Student: A lone tryptophan sits among the strands of this site on a Burkholderiaceae phage tail protein. We start with a 64-residue minibinder.

Target: MTDTKAEITKRLAVLVGLEVSWVSHAGDMLTMQFGPQRRHTLRGREREDGAWALHVQCDWRIERDGRAASSREDLRGADEKAHDTATRLHGMLVGQGPIKVEKLSAYDTGGMVIVLSRGYRLEVVPDGIEDDEDWRFFAPGIDAAHLVIEGGKVAAESFD

Starting binder: MLALIVKALRAAARRRGLRLEDYFSPSDMDSPETFREVFEEVVAEVFGIDPDEFFRRVRRRLRR

Backbone model:
Amino acid sequence: MTDTKAEITKRLAVLVGLEVSWVSHAGDMLTMQFGPQRRHTLRGREREDGAWALHVQCDWRIERDGRAASSREDLRGADEKAHDTATRLHGMLVGQGPIKVEKLSAYDTGGMVIVLSRGYRLEVVPDGIEDDEDWRFFAPGIDAAHLVIEGGKVAAESFD
Amino acid sequence: MLALIVKALRAAARRRGLRLEDYFSPSDMDSPETFREVFEEVVAEVFGIDPDEFFRRVRRRLRR
Repeated sequence: MTDTKAEITKRLAVLVGLEVSWVSHAGDMLTMQFGPQRRHTLRGREREDGAWALHVQCDWRIERDGRAASSREDLRGADEKAHDTATRLHGMLVGQGPIKVEKLSAYDTGGMVIVLSRGYRLEVVPDGIEDDEDWRFFAPGIDAAHLVIEGGKVAAESFD
Repeated sequence: MLALIVKALRAAARRRGLRLEDYFSPSDMDSPETFREVFEEVVAEVFGIDPDEFFRRVRRRLRR
């Protein structure tokens, strides 16, 4: 039996002290990367990604100093709107100087909070829909298990 | 539309015991042109599905 809060806390602990190094999107999925951007090859293609990646397909919000700065709704709708949102977030979290991960916390319901420097805070809240992925956390280019939250729970594939 | 395509790709990968992120890097996700190129390659070569048929199936779900 997996303790959801404990497992998320354990897996994300590697982020503490790392910088946010990229923010983008694919449709309404938020993507964030942490740690230095590094070259790797994937299926014969050369790519550059951070040491860690977070893909969020559920509800999320970003605050600064306790005030709303962005949320999932800002990625919904037209692709241009989503792109503009991702560009703005990249500018805020990467383009204005180093933003570092200060601490993590997790919920028994599969959500988590990343406290960032300069007053930023990311909260991720699972949609909790059975068989639907909420979010995942992984090291691009590394053949290791991804932490996967599905239906608000740590999915079995997290332990492959 | 892109959000639905990503969900469909993840479901198809899962049914085959695969991880989508082994075929799409985060940087592939960031670029519409790169995403489409990799999408067609993966759907055809890894999933064994005609990319146009896959895309039509996703579209049909939108019309409901």

Tutor: Every structure and binding outcome here is computed, not measured. Edits always name binder residues, and each round is compared with the parent, the best design so far.

Student: Judge R14→K/E41→L/E45→N: does binding drop?

Tutor: Yes, predicted binding drops. K14 in helix 1 keeps the salt bridge to target E150, but helix 3 loses its bridges to target R43 and R45, the likelier cost.

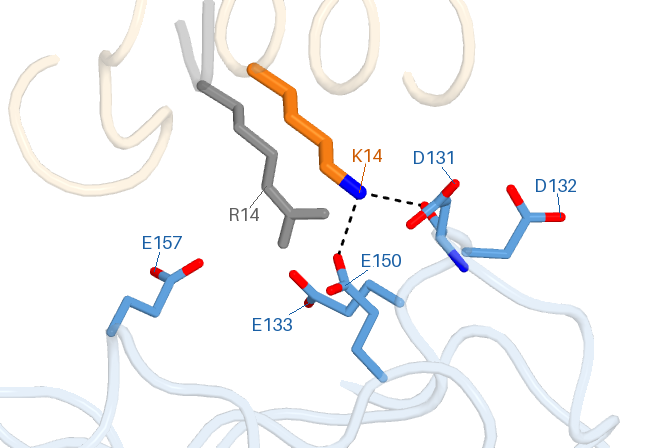
R14→K near target E150, with old side chains gray, new ones orange and target residues blue. The close-ups each come from a single predicted structure, whose polar contacts are dashed; only those that persist from model to model count as bonds in the text.

Student: Does R14→E/R19→M lose or gain affinity?

Tutor: It loses heavily in the prediction, with no reliable placement. E14 may repel target E150, and loop residue R19 had hydrogen-bonded to target A144's backbone.

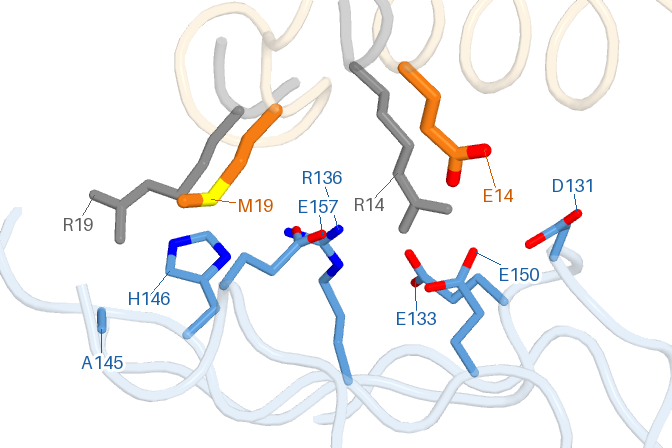
R14→E/R19→M near target H146 and E150.

Student: Would R19→Y/E21→Q/Y23→W outcompete the parent?

Tutor: No, it is predicted to lose badly, and its docking is uncertain. These loop positions had held target A144, R136 and R43 respectively; their effects cannot be separated.

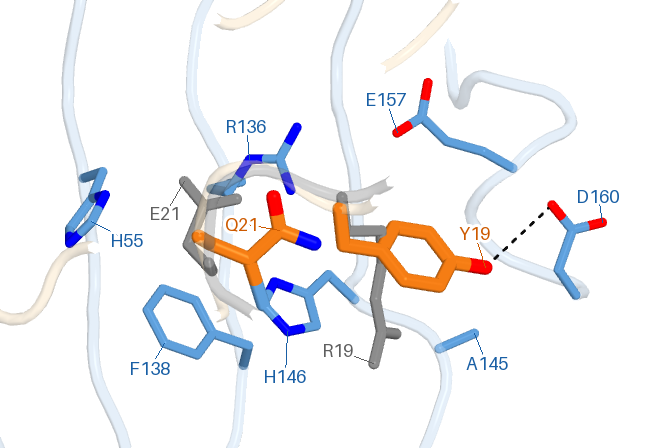
R19→Y/E21→Q near target R136 and H146.

Student: Is F24→Y/D30→R expected to increase affinity?

Tutor: No, little change is expected. Loop residue Y24 reaches target H55. In helix 2, R30 trades hydrogen bonds with target W22 and S24 for others, including Q33 and Q37, apparently an even exchange.

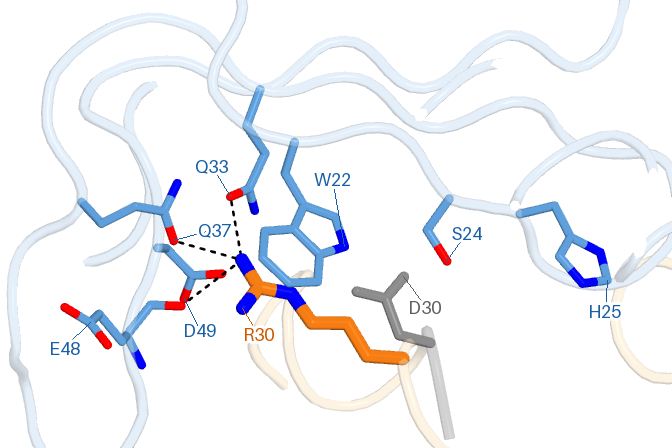
D30→R near target W22, Q33 and Q37.

Student: True or false: R19→L/E21→Q changes binding very little.

Tutor: False; predicted binding deteriorates sharply, leaving no trustworthy arrangement. Leucine cannot make arginine's side-chain hydrogen bond, and glutamine lacks the charge that paired with target R136.

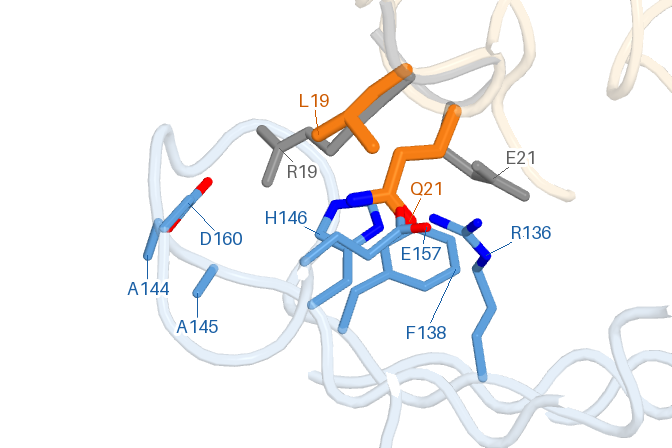
R19→L/E21→Q overlaid on the parent's pose, near target R136 and A144.

Student: Does binding drop with K7→R/E21→K/F24→Y?

Tutor: Yes, steeply in the model, which finds no convincing fit. K7 in helix 1 only grazed target Q57, and Y24 was tolerated earlier, so suspicion falls on placing positive K21 beside target R136.

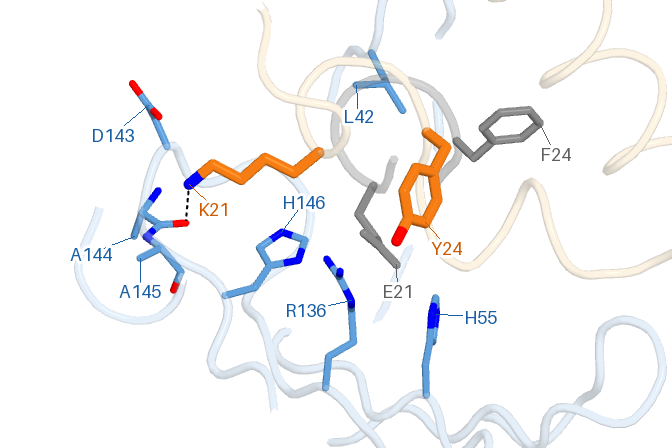
E21→K/F24→Y near target R136 and L42.

Student: Does S27→A/D52→E lose or gain affinity?

Tutor: It gains predicted affinity and becomes the parent. Position 27 in helix 2 loses a backbone hydrogen bond to target D49, and position 52 in helix 4 stays off the interface. Neither explains the gain, though binder R10 and E21 add hydrogen bonds to target Q57 and H55.

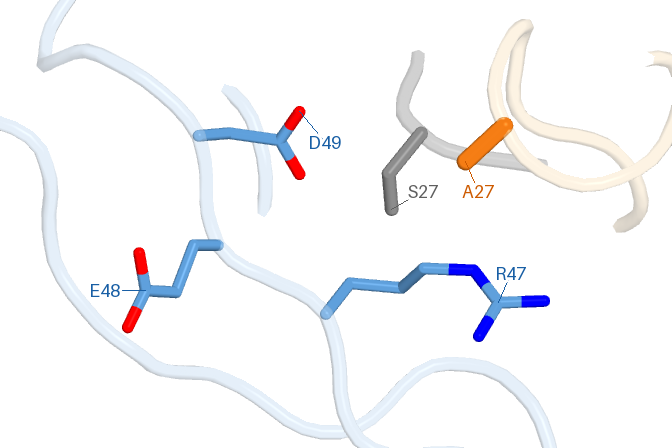
S27→A near target R47 and D49.

Student: Would V6→I/F24→V outcompete that parent?

Tutor: Yes, plausibly, by the prediction, so both carry forward. In helix 1, the larger I6 shifts from target A26 to M29, perhaps a better hydrophobic fit. Position 24 remains marginal, brushing target L42.

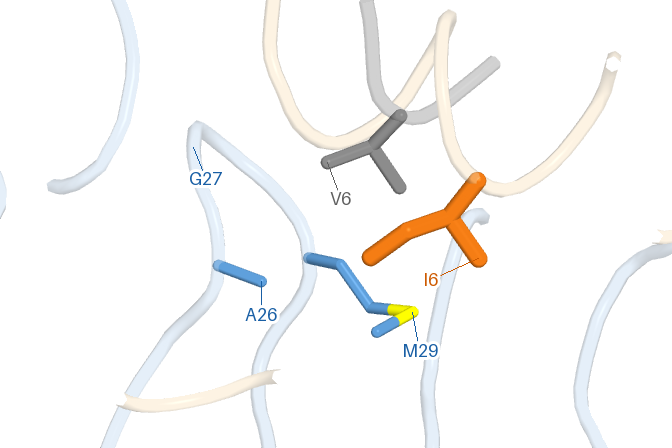
V6→I near target A26 and M29.

Student: Is E41→D/V46→Y expected to increase affinity?

Tutor: No, it is expected to stay level. The shorter D41 loses its bridges to target R43 and R45, while Y46, also in helix 3, settles against R43 and may compensate.

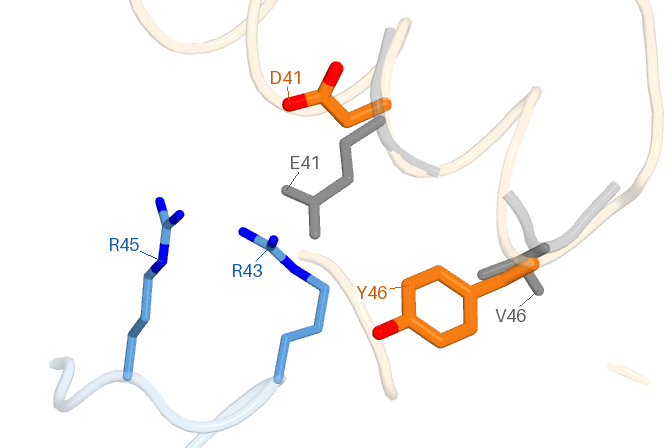
E41→D/V46→Y near target R43 and R45.

Student: True or false: K7→F/E45→L changes binding very little.

Tutor: False; computed binding falls a long way. F7 still rests against target Q57, but these nonpolar replacements remove salt bridges to target D132 and R43, probably a costly pair.

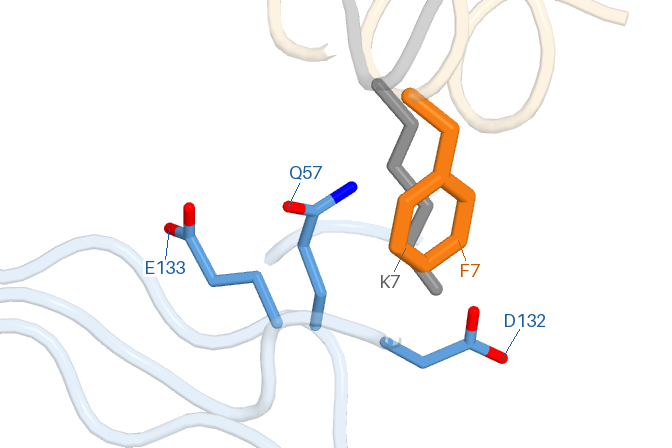
K7→F near target Q57 and D132.

Student: Judge D30→N/V42→L: does binding drop?

Tutor: No, it holds steady in the model. N30 hydrogen-bonds to target H25's backbone instead of T31, suggesting that position 30 needs no negative charge. Position 42 in helix 3 loses only a faint touch on target R43.

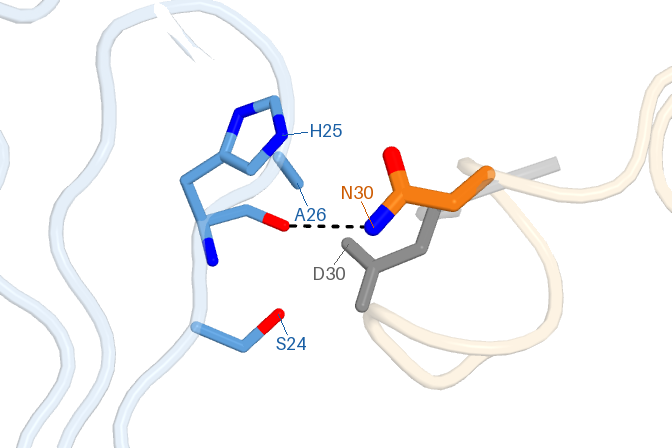
D30→N near target S24 and H25, with the parent overlaid on the new pose.

Student: Does L2→W/A3→N/Y23→S lose or gain affinity?

Tutor: A large loss is predicted. In helix 1, W2 covers target A26 and G27, and N3 swaps a hydrogen bond with target Q57 for one with D28. S23 gives up tyrosine's packing against target R43 and backbone bond to R45, which may outweigh those additions.

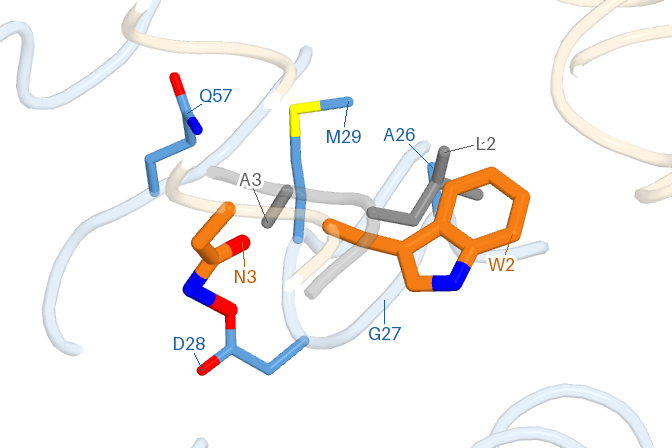
L2→W/A3→N near target A26, G27 and D28.

Student: Would L2→I/D22→N/E41→D outcompete the parent?

Tutor: Yes, it is predicted to, and it becomes the parent. I2 stays against target A26, and D41 bridges only target R43. Loop residue N22 now hydrogen-bonds to target D143, which aspartate might have repelled, and binder R19 gains a bridge to D143 too. No edit can take sole credit.

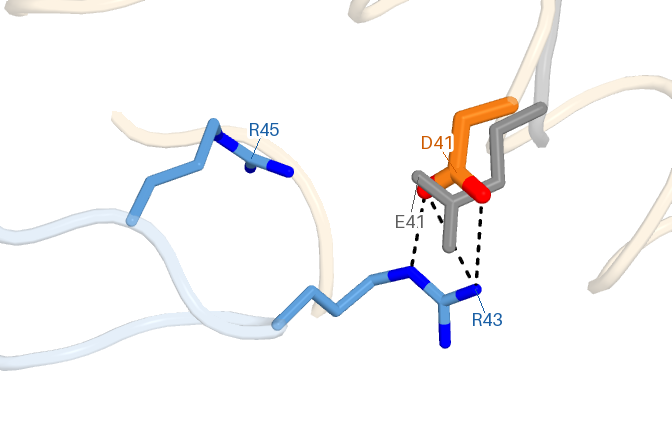
E41→D near target R43 and R45.

Student: Is R19→M/P26→L/D30→E expected to increase affinity?

Tutor: No, a large decrease is expected. M19 keeps packing but loses the polar links to target D143 and A144. In helix 2, L26 leaves proline's seat against target D49, F138 and P140, and E30 shifts from target S24 and T31 to H25. Any of these could contribute.

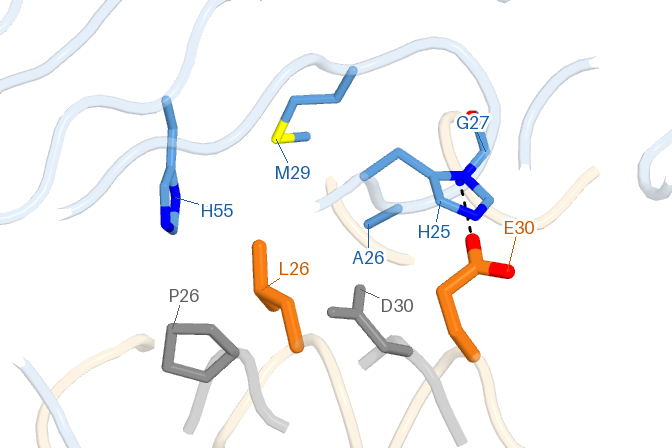
P26→L/D30→E near target H25, A26 and M29, with the parent overlaid on the new pose.

Student: True or false: R10→T/M29→F changes binding very little.

Tutor: False; modelled binding worsens greatly. In helix 1, threonine seems too short to replace arginine's hydrogen bond to target H55, and cannot form its bridge to E133. F29 in helix 2 gains packing against target A26, apparently not enough.

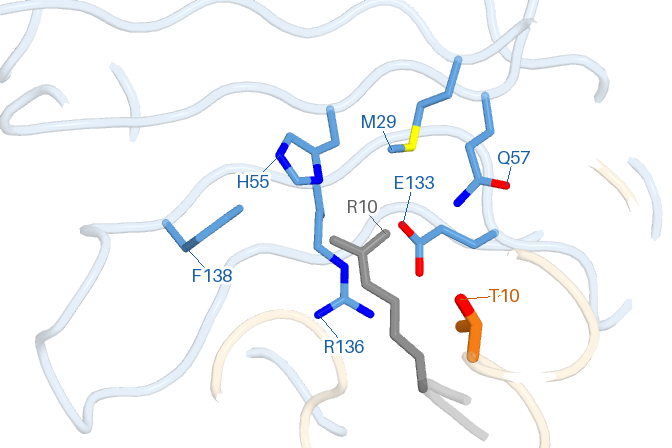
R10→T near target H55 and E133.

Student: Does binding drop with R10→K/R19→F?

Tutor: Yes, a steep drop is predicted. K10 keeps the bridge to target E133, though its hydrogen bond moves from H55 to Q57. F19 lies against target H146 but loses D143 and A144, suggesting that packing cannot replace arginine's polar contacts.

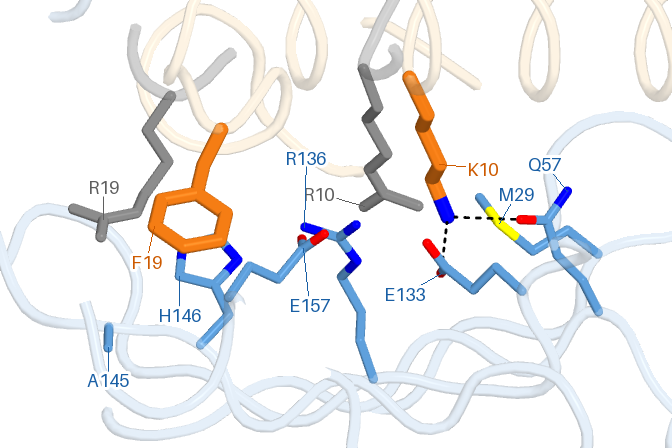
R10→K/R19→F near target E133 and H146.

Student: Does A3→Y/S25→R lose or gain affinity?

Tutor: It loses much of its predicted affinity, and no dependable complex emerges. A3's backbone had bonded to target Q57, and loop residue S25 to target D49. Larger side chains may crowd those spots.

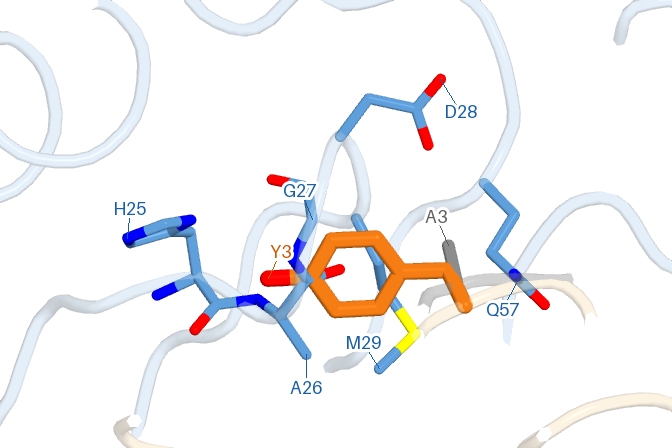
A3→Y overlaid on the parent's pose, near target D28 and Q57.

Student: Would A3→Q/P26→A/A27→G outcompete the parent?

Tutor: No, it is predicted to fall far behind. Q3 adds hydrogen bonds to target D28, but A26 loses proline's broad packing and G27 its backbone bond to target D49. Glycine may also loosen helix 2.

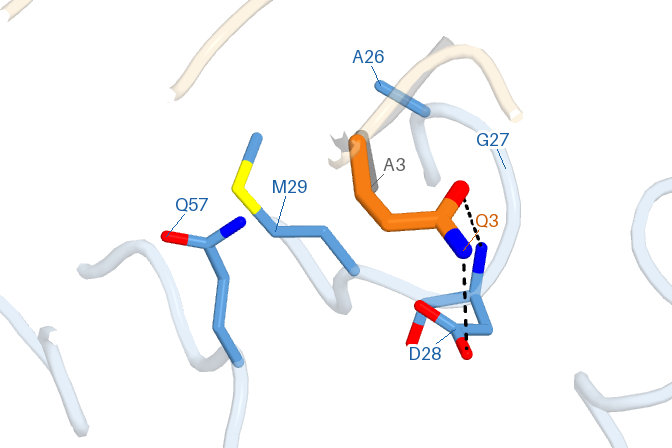
A3→Q near target D28 and Q57.

Student: Is R19→N/D41→E expected to increase affinity?

Tutor: No, a large decrease is expected. E41 restores the bridge to target R45, so the likelier cause is the short, neutral N19, which bonds to target R136 instead of D143 and A144.

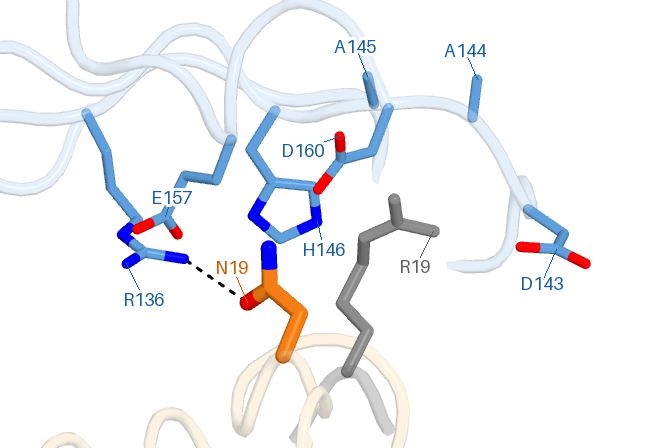
R19→N near target R136, D143 and A144.

Student: Which design comes out best?

Tutor: The one carrying L2→I/V6→I/D22→N/F24→V/S27→A/E41→D/D52→E. It is predicted to bind far better than the start, with a confidently modelled interface.

Final binder: MIALIIKALRAAARRRGLRLENYVSPADMDSPETFREVFEDVVAEVFGIDPEEFFRRVRRRLRR

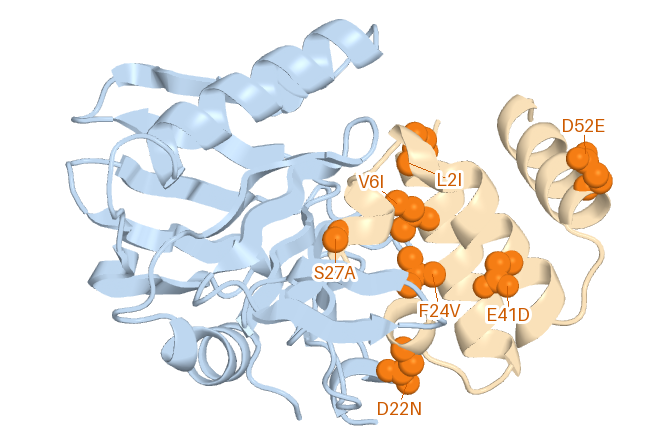
The final complex, with the target pale blue, the binder pale orange and changed side chains as orange spheres.

Student: What does this target want from a binder?

Tutor: The predictions favor matched charges. Binder K7, R10, R14 and R19 meet target D132, E133, E157 and D143 respectively. Binder E21 pairs with target R136, while binder D28 and D41 serve the target's R43, R45 and R47 patch.

For packing, they favor aliphatic residues at binder positions 2 and 6 against target A26 and M29, tyrosine at 23 against target R43, and proline at 26 against target F138 and P140. Binder N22 and S25 supply hydrogen bonds to target D143 and D49. Positions 24 and 30 look more forgiving.

They disfavor replacing binder R19, E21 or P26, enlarging A3, and stripping salt bridges from helices 1 and 3. Since edits always came in groups, each single-position preference remains an inference.